# Reading a minibinder interface on Enhancer of rudimentary homolog

A phenylalanine juts from a strand of Enhancer of rudimentary homolog, from Monodopsidaceae, and a 65-residue minibinder sets two helices against the sheet around it. All structures and outcomes here are computed predictions, not measurements.

Target: MASRHTILLVQPTRAASSRTFFDFPTVYEAMDEVVKMYEKQLKQLNPSIPHITYDITHLLRFVDDLVDLSALVFDPRTKQYSPHSKEWVKSKIYENLKQQAGGGR

Starting binder: EELERFLEEISKINRNLAEVVRRIFEERPPPPDWEVISSVFYFLAKIDPDGAKLLELFERYMRRQ

Predicted starting complex, target first:
């Protein structure tokens, strides 16, 4: 299967040391990691809550608040990594969650 | 050998990036397509605080190939 290898470049805070890289075999898995980062933050802020729920707008706000977020996605047609902005990432997260909700709602 | 030295130098800057680069090399076997890997480093040079240093390491590795 042709992989859409996806590299996330993330800087959550203004501290340069917070900057890191993740990679995933697919765009979907990369977007899921961004969601997991938000869920981890919610758990840290609300440790006594056994089940965390959130509004999509709060998740997208979390993404906006990241100091830097970029995705490099391997494009098998060009055989190069294509860069994508934070806005593109937000749209992909929305699509993934809508697909999940459509299947589960 | 030369790849491992390159990865070790990247790791001194960011260990997670070195792991990402290794996976790219493992998924891109012969024939060599250095355009794939260079696209990552050219982008990093534009937006990453260590990007110029990373590109310099990559270009040095390429010259030794």
């Amino acid at each position: 299967m042709a992989s859409r290898h996806t590299i996330l470049l993330v800087q959550p805070t203004r501290a340069a040391s917070s900057r890191t890289f993740f990679d995933f075999p697919t765009v979907y898995e990369a977007m899921d990691e961004v969601v997991k980062m938000y869920e981890k933050q919610l758990k840290q802020l609300n440790p006594s809550i056994p089940h965390i729920t959130y509004d999509i707008t709060h998740l997208l706000r979390f993404v906006d608040d990241l100091v830097d977020l970029s995705a490099l996605v391997f494009d098998p047609r060009t055989k190069q990594y294509s860069p994508h902005s934070k806005e593109w990432v937000k749209s992909k997260i929305y699509e993934n969650l809508k697909q999940q909700a459509g299947g589960g709602r | 050998e030369e790849l491992e030295r390159f990865l070790e130098e990247i790791s001194k800057i960011n260990r997670n990036l070195a792991e990402v680069v290794r996976r790219i090399f493992e998924e891109r076997p012969p024939p060599p397509d250095w355009e794939v890997i260079s696209s990552v480093f050219y982008f990093l040079a534009k937006i990453d605080p260590d990007g110029a240093k990373l590109l310099e390491l990559f270009e040095r590795y390429m010259r030794r190939q």

That phenylalanine is the target's Phe21. Every replacement below is made in the binder, beginning from the best design so far.

## Valine 40 to alanine, phenylalanine 43 to proline, isoleucine 47 to phenylalanine

Val40 touches target Leu72 and Tyr81, Phe43 meets Ser70, Leu72 and Pro83, and Ile47 grazes Leu9 and Arg19. How does predicted binding compare with the start?

It is better, and the variant is kept. Ala40 and Pro43 touch less, but Phe47 spreads across target Leu9, Val10, Arg19 and Thr20, its backbone hydrogen-bonding to Arg19. The ring plausibly fills space that isoleucine left empty.

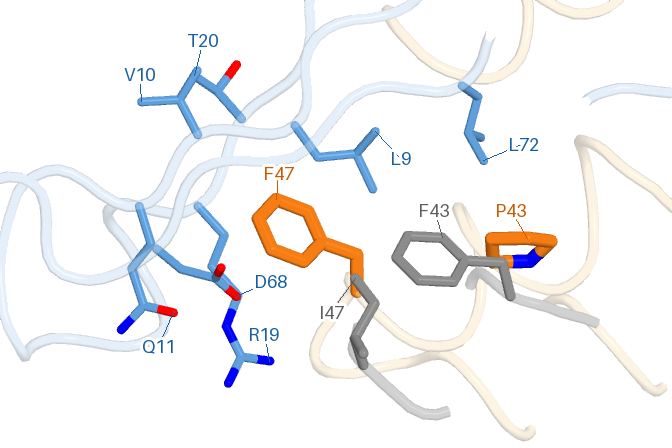
Isoleucine 47 to phenylalanine and phenylalanine 43 to proline near target Leu9, Arg19 and Leu72, with old side chains gray, new ones orange and target residues blue. These views use one predicted model apiece and draw its polar contacts as dashes; some don't hold up in repeat predictions, and the text doesn't count them.

## Asparagine 16 to tyrosine, arginine 23 to glutamate, arginine 28 to methionine

Asn16 hydrogen-bonds to target Phe21's backbone, Arg23 forms a salt bridge with Asp23, and Arg28 touches Phe74. Does the modelled binder become less sticky?

Yes, less sticky. Tyr16 finds hydrogen bonds to target Asp23, but Met28 loses contact, and Glu23 probably repels that same aspartate.

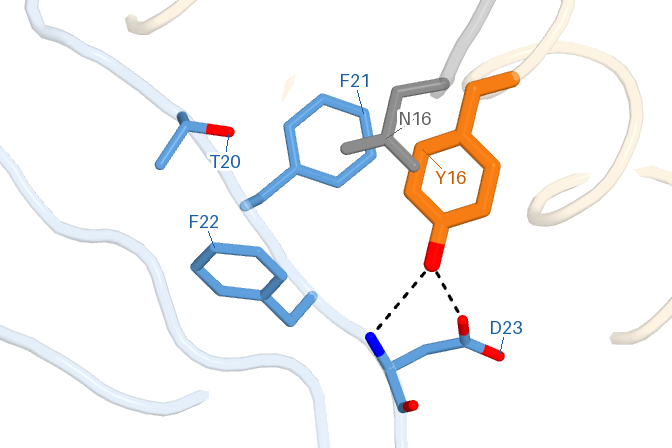
Asparagine 16 to tyrosine beside target Phe21 and Asp23.

## Leucine 44 to isoleucine, aspartate 48 to leucine

Leu44 rests on target Ile7, Leu9, Phe21 and Leu72, while Asp48 has no lasting contact. Would this swap improve predicted binding?

Yes, and it carries forward. Ile44 keeps all but Leu9, and Leu48 reaches target Phe21. Trading an idle charge for hydrocarbon beside that ring is the likely benefit.

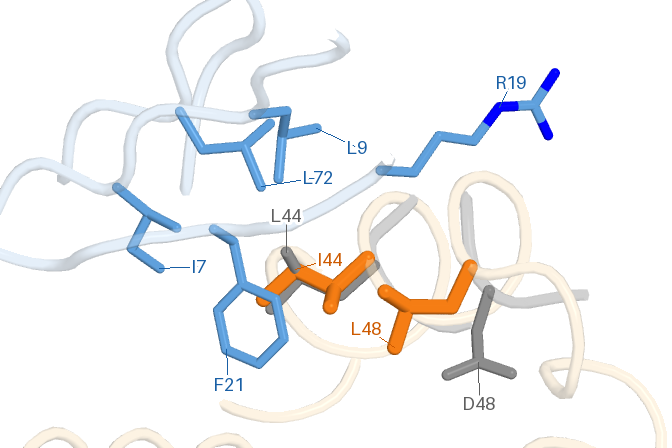
Leucine 44 to isoleucine and aspartate 48 to leucine around target Ile7, Phe21 and Leu72.

## Valine 36 to tyrosine, phenylalanine 47 to leucine, leucine 48 to phenylalanine

Val36 touches target Phe74, Lys79 and Tyr81, Phe47 now also reaches Gln11 and Asp68, and Leu48 covers Phe21. What is the expected impact on binding?

Strongly negative. No reliable complex emerges, leaving no contacts to read. Leucine may underfill the ring's site, or the added aromatics may crowd theirs.

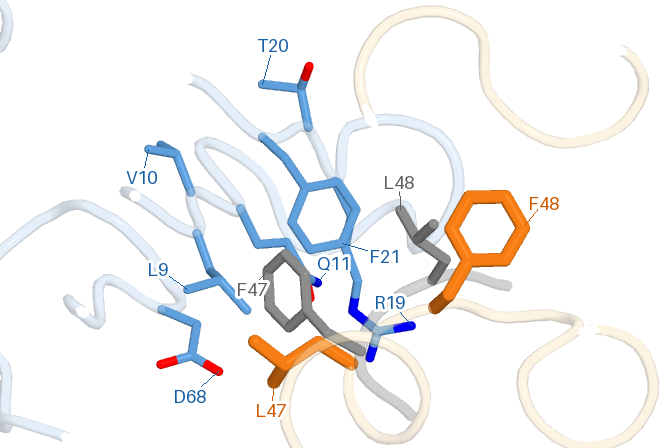
Phenylalanine 47 to leucine and leucine 48 to phenylalanine near target Leu9, Arg19 and Phe21.

## Asparagine 16 to methionine, serine 39 to tryptophan, phenylalanine 47 to tyrosine

Asn16 hydrogen-bonds to target Phe21, Ser39 to Gln80 and Tyr81's backbone, and Phe47 lies between Leu9 and Arg19. Has predicted binding improved?

No, it has declined sharply, and the binder's placement is uncertain. Methionine and tryptophan probably cannot reproduce the small residues' hydrogen bonds.

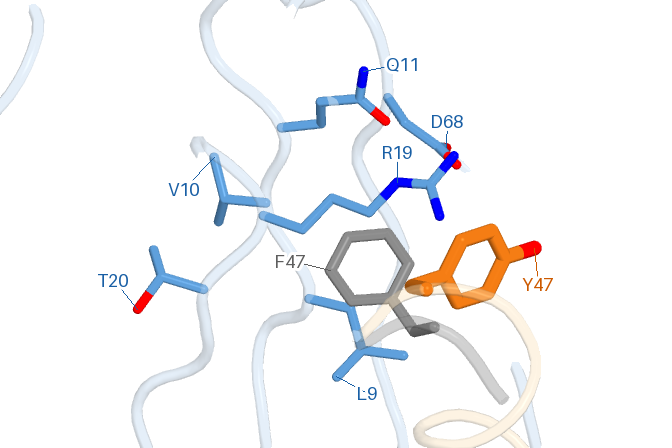
Phenylalanine 47 to tyrosine, overlaid on the earlier pose, near target Leu9, Arg19 and Asp68.

## Arginine 23 to leucine, isoleucine 24 to leucine, glutamate 35 to glycine

Arg23 pairs with target Asp23, Ile24 touches Tyr81, and Glu35 brushes Gln80. Do these replacements damage computed binding?

They don't; it holds about level, and the best design so far stays. Leu24 still meets target Tyr81, while Leu23 touches nothing steadily. The salt bridge seems dispensable, unless new contacts from binder Leu48 and Pro49 compensate.

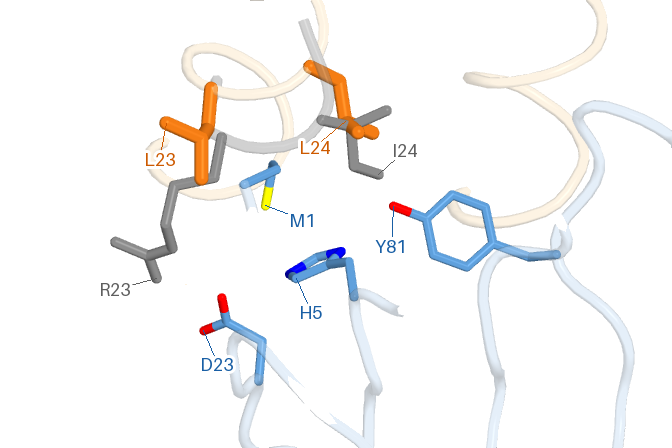
Isoleucine 24 to leucine and arginine 23 to leucine near target Asp23 and Tyr81.

## Alanine 40 to glycine, phenylalanine 47 to leucine

Ala40 sits against target Tyr81, and Phe47 spans Leu9, Arg19 and their neighbors. How does predicted binding compare with the best design so far?

It is far worse, with no trustworthy arrangement. Leu47 features in a second collapse, suggesting the ring matters, though glycine could also loosen the helix.

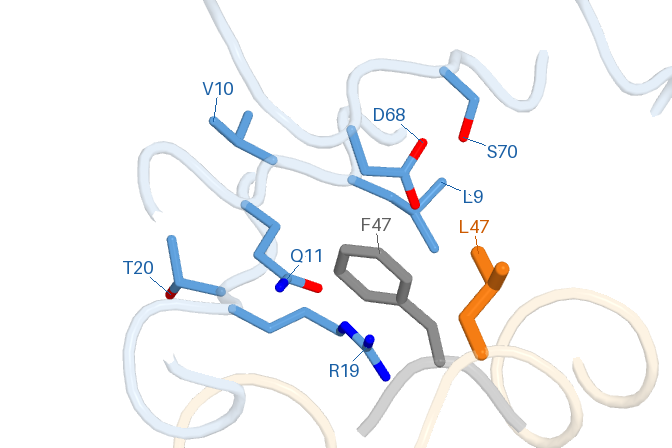
Phenylalanine 47 to leucine near target Leu9, Val10 and Arg19.

## Arginine 23 to lysine, valine 36 to tyrosine, phenylalanine 47 to tyrosine

Arg23 pairs with target Asp23, Val36 meets Phe74, Lys79 and Tyr81, and Phe47 reaches toward Asp68. Is the variant expected to be less sticky?

Yes, less sticky. Lys23 keeps the bridge, Tyr36 loses target Lys79, and Tyr47 hydrogen-bonds to Asp68 and the backbone of Val10 and Gln11. Binder Val20 slips off target Ile7 and Phe21, so the new bonds may come at the expense of hydrophobic fit.

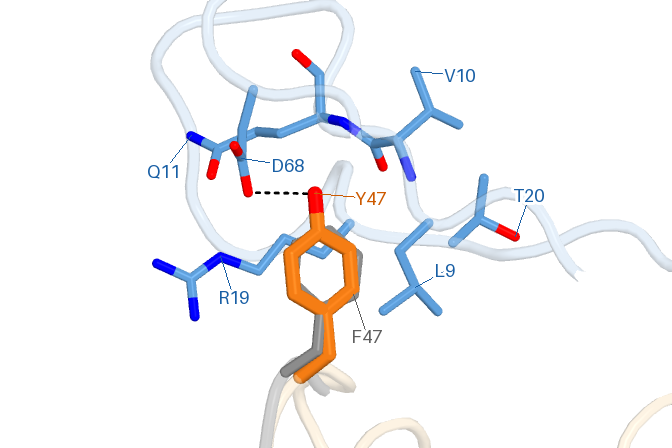
Phenylalanine 47 to tyrosine beside target Val10, Gln11 and Asp68.

## Glutamate 27 to isoleucine

Glu27, on the binder's second helix, touches target His5. Would adopting this variant improve modelled binding?

Yes, and it becomes the best design so far. Ile27 keeps target His5 and adds Phe74, which binder Arg28 lets go. This lone replacement earns the credit, probably because hydrocarbon suits an aromatic neighbor better than a carboxylate does.

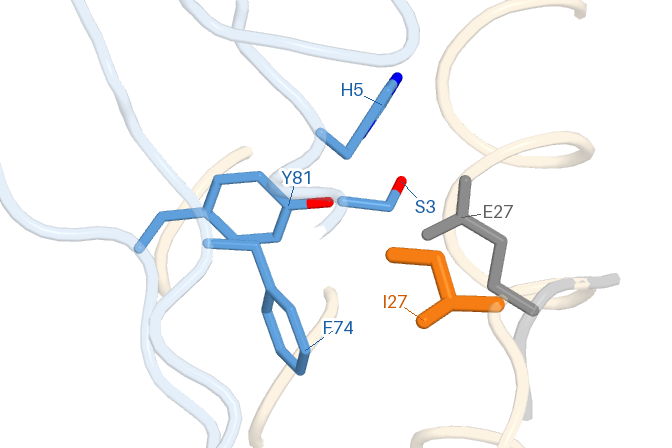
Glutamate 27 to isoleucine near target His5 and Phe74.

## Valine 20 to threonine, phenylalanine 25 to valine, valine 36 to isoleucine

Val20 touches target Ile7, Phe21 and Asp23, Phe25 has no steady partner, and Val36 meets Phe74, Lys79 and Tyr81. How would you describe the predicted impact?

Positive, most likely, and all three are retained. Binder Thr20 keeps valine's shape and contacts while hydrogen-bonding to target Asp23. Ile36 may fill its site more snugly, and Val25 stays clear of the target.

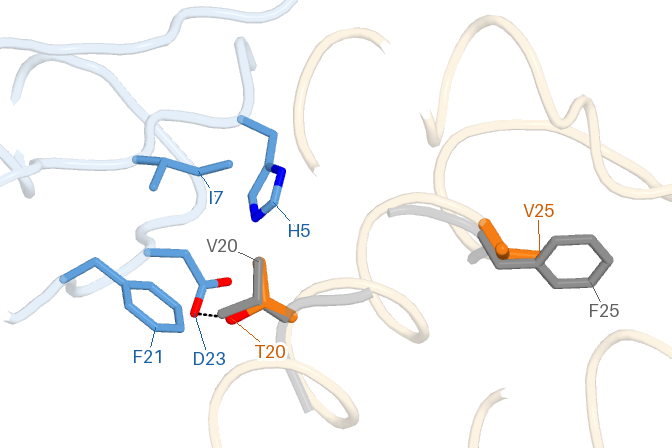
Valine 20 to threonine and phenylalanine 25 to valine, with target Ile7, Phe21 and Asp23.

## Threonine 20 to asparagine, arginine 23 to isoleucine, leucine 48 to arginine

Binder Thr20 and Arg23 both engage target Asp23, and Leu48 leans on Phe21. Is computed binding any better?

No, it falls steeply, and no dependable complex forms. Asparagine lacks threonine's methyl, and Arg48 could bring an unwelcome positive charge near target Arg19.

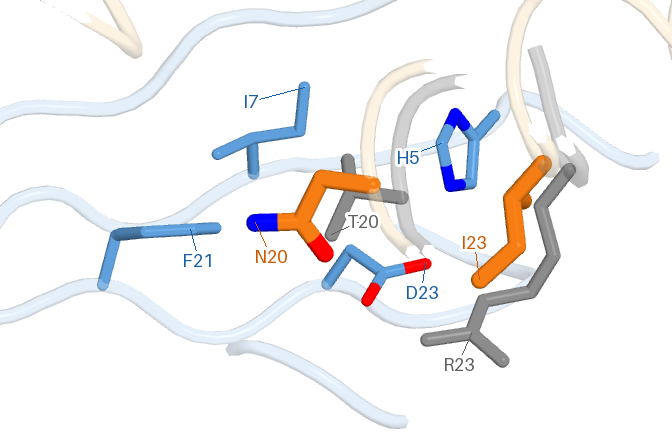
Threonine 20 to asparagine and arginine 23 to isoleucine, overlaid on the earlier pose, near target Ile7 and Asp23.

## Asparagine 16 to histidine, leucine 17 to isoleucine, isoleucine 44 to alanine

All three original residues touch target Phe21, and Ile44 also meets Ile7 and Leu72. Does predicted binding suffer?

It does, badly. His16 and Ile17 stay on Phe21, but the backbone hydrogen bond disappears. Ala44 merely skims target Leu9 and Leu72, probably leaving a hydrophobic gap.

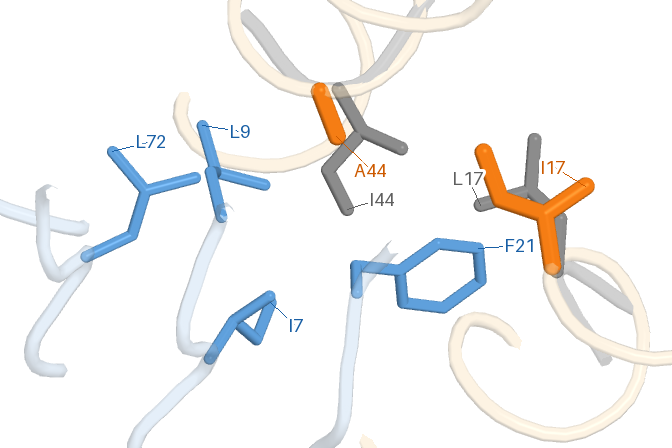
Isoleucine 44 to alanine and leucine 17 to isoleucine near target Ile7, Phe21 and Leu72.

## Leucine 17 to valine, alanine 40 to phenylalanine

Leu17 contacts target Phe21, and Ala40 contacts Tyr81. How does modelled binding compare with the best design so far?

It is much worse. Val17 keeps its contact and Phe40 adds target Ile7, but binder Thr20 loses both Ile7 and its hydrogen bond to Asp23. The ring may wedge the neighboring helix aside.

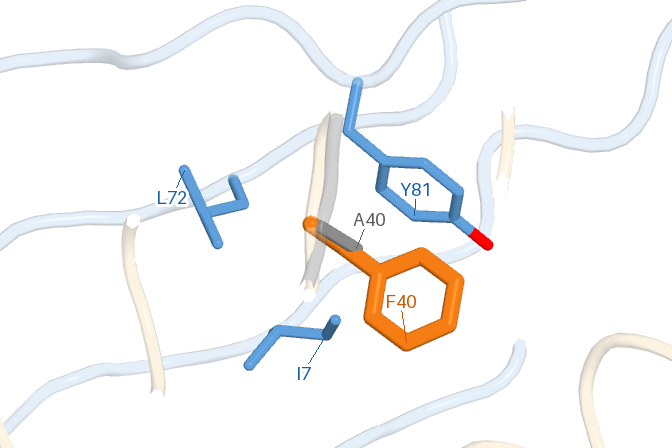
Alanine 40 to phenylalanine among target Ile7, Leu72 and Tyr81.

## Isoleucine 24 to tyrosine, serine 39 to glutamate, leucine 48 to tyrosine

Ile24 and Ser39 both meet target Tyr81, while Leu48 lies on Phe21. Should we expect a less sticky binder?

Yes, far less sticky, with no credible placement. Every side chain grows, so crowding is plausible, but the culprit cannot be singled out.

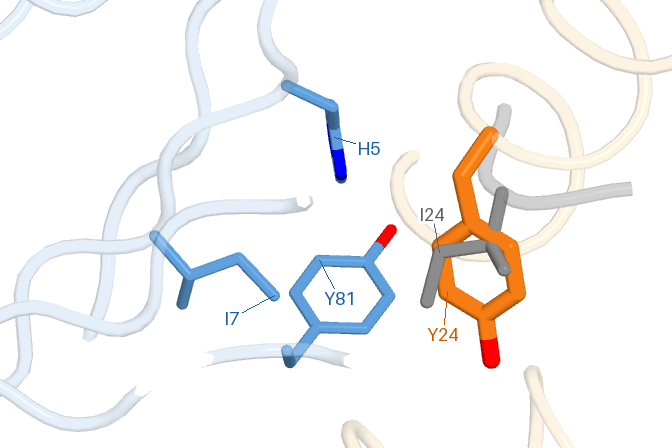
Isoleucine 24 to tyrosine near target His5, Ile7 and Tyr81.

## Threonine 20 to isoleucine, isoleucine 24 to valine, serine 39 to methionine

Binder Thr20 hydrogen-bonds to target Asp23, Ile24 touches Tyr81, and Ser39 bonds to Gln80 and Tyr81. Would this swap improve predicted binding?

No, it is a large setback. Each newcomer keeps the same neighbors, but Ile20 and Met39 make no hydrogen bonds. Hydrocarbon apparently cannot stand in for these hydroxyls.

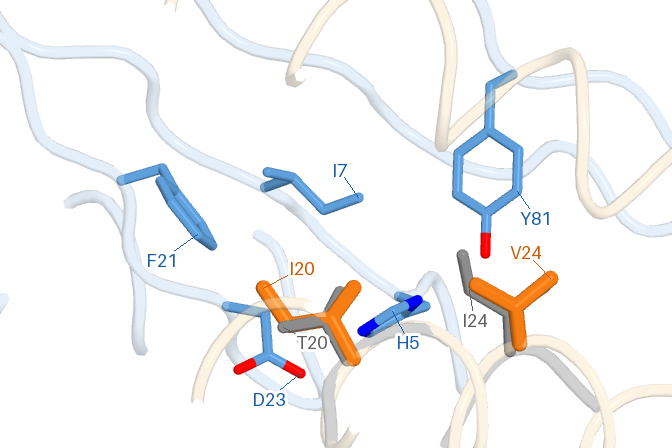
Threonine 20 to isoleucine and isoleucine 24 to valine near target Asp23 and Tyr81.

## Isoleucine 36 to alanine, serine 39 to histidine, isoleucine 44 to valine

Ile36 touches target Phe74, Lys79 and Tyr81, Ser39 bonds to Gln80 and Tyr81, and Ile44 meets Ile7, Phe21 and Leu72. What is the computed effect on binding?

Negative, most likely. Ala36 loses contact, His39 only touches target Gln80, and Val44 exchanges Leu72 for Leu9. A looser hold around target Tyr81 could explain it.

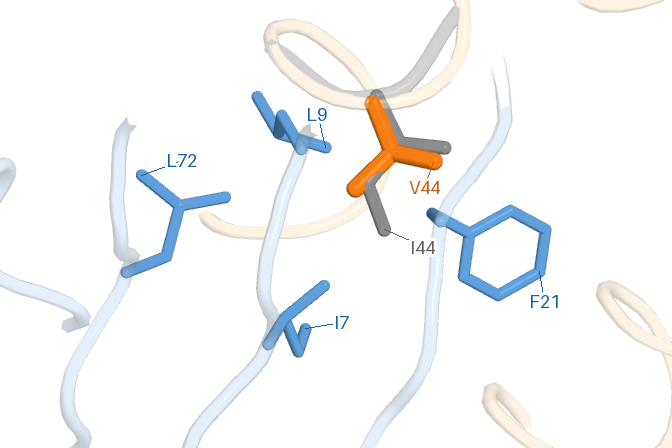
Isoleucine 44 to valine among target Ile7, Leu9, Phe21 and Leu72.

## Isoleucine 24 to leucine, phenylalanine 47 to serine, proline 49 to threonine

Ile24 meets target Tyr81, Phe47 lies by Leu9 and Arg19, and Pro49 touches Ala16 and Ser17. Has the variant improved predicted binding?

No, it has dropped severely, and the complex is unreliable. Leu24 was tolerated earlier, so suspicion falls on the lost ring, and perhaps the lost proline.

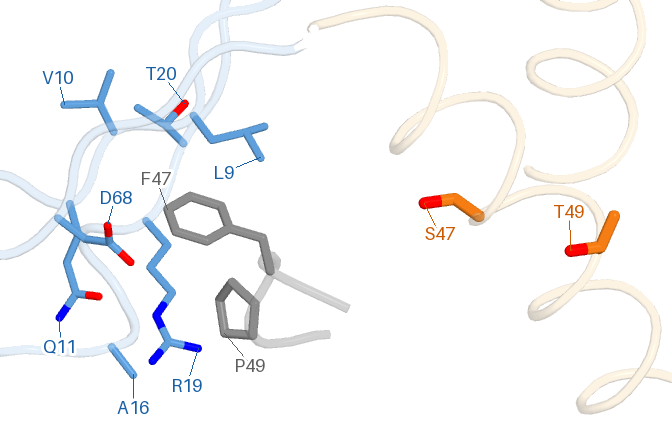
Phenylalanine 47 to serine and proline 49 to threonine, overlaid on the earlier pose, near target Leu9, Ala16 and Arg19.

## Asparagine 14 to aspartate, isoleucine 27 to tyrosine, phenylalanine 47 to tyrosine

Asn14 grazes target Phe21, Ile27 touches His5 and Phe74, and Phe47 sits by Leu9, Val10 and Arg19. Is modelled binding harmed?

It is, heavily. The binder repositions: Tyr27 takes over Phe47's site, Tyr47 lands by target His5, and Asp14 has no steady contact. The new aromatic may compete for the ring's place.

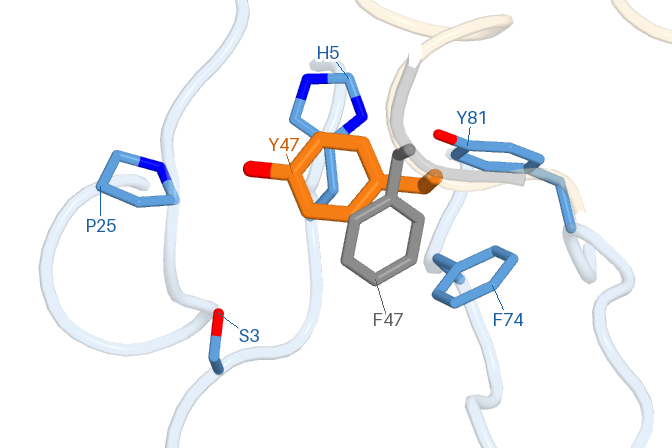
Phenylalanine 47 to tyrosine, with the old binder overlaid on the new pose, near target His5, Phe74 and Tyr81.

## The resulting design

The best overall is the variant that introduced Thr20, Val25 and Ile36, on top of Ile27, Ala40, Pro43, Ile44, Phe47 and Leu48. Its interface is confidently modelled, and its predicted binding far exceeds the starting design's.

Final binder: EELERFLEEISKINRNLAETVRRIVEIRPPPPDWEIISSAFYPIAKFLPDGAKLLELFERYMRRQ

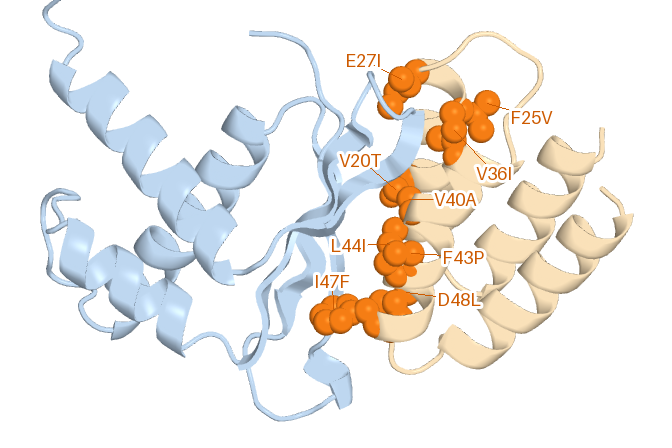
The final complex, with the target pale blue, the binder pale orange and side chains that differ from the start as orange spheres.

## What this target wants

The predictions favor phenylalanine at binder position 47, against target Leu9, Val10 and Arg19. They also favor medium aliphatic side chains at 17, 44 and 48 around target Phe21, and at 24, 27 and 36 along His5, Phe74 and Tyr81. Small polar residues complete the fit: binder Asn16 for target Phe21's backbone, Thr20 for Asp23, and Ser39 for Gln80 and Tyr81.

They disfavor replacing Phe47, shrinking 36 or 44, enlarging 39, putting a ring at 40, and placing an acid opposite target Asp23. Only isoleucine 27 was tested alone, so the other preferences are inferred from combined replacements.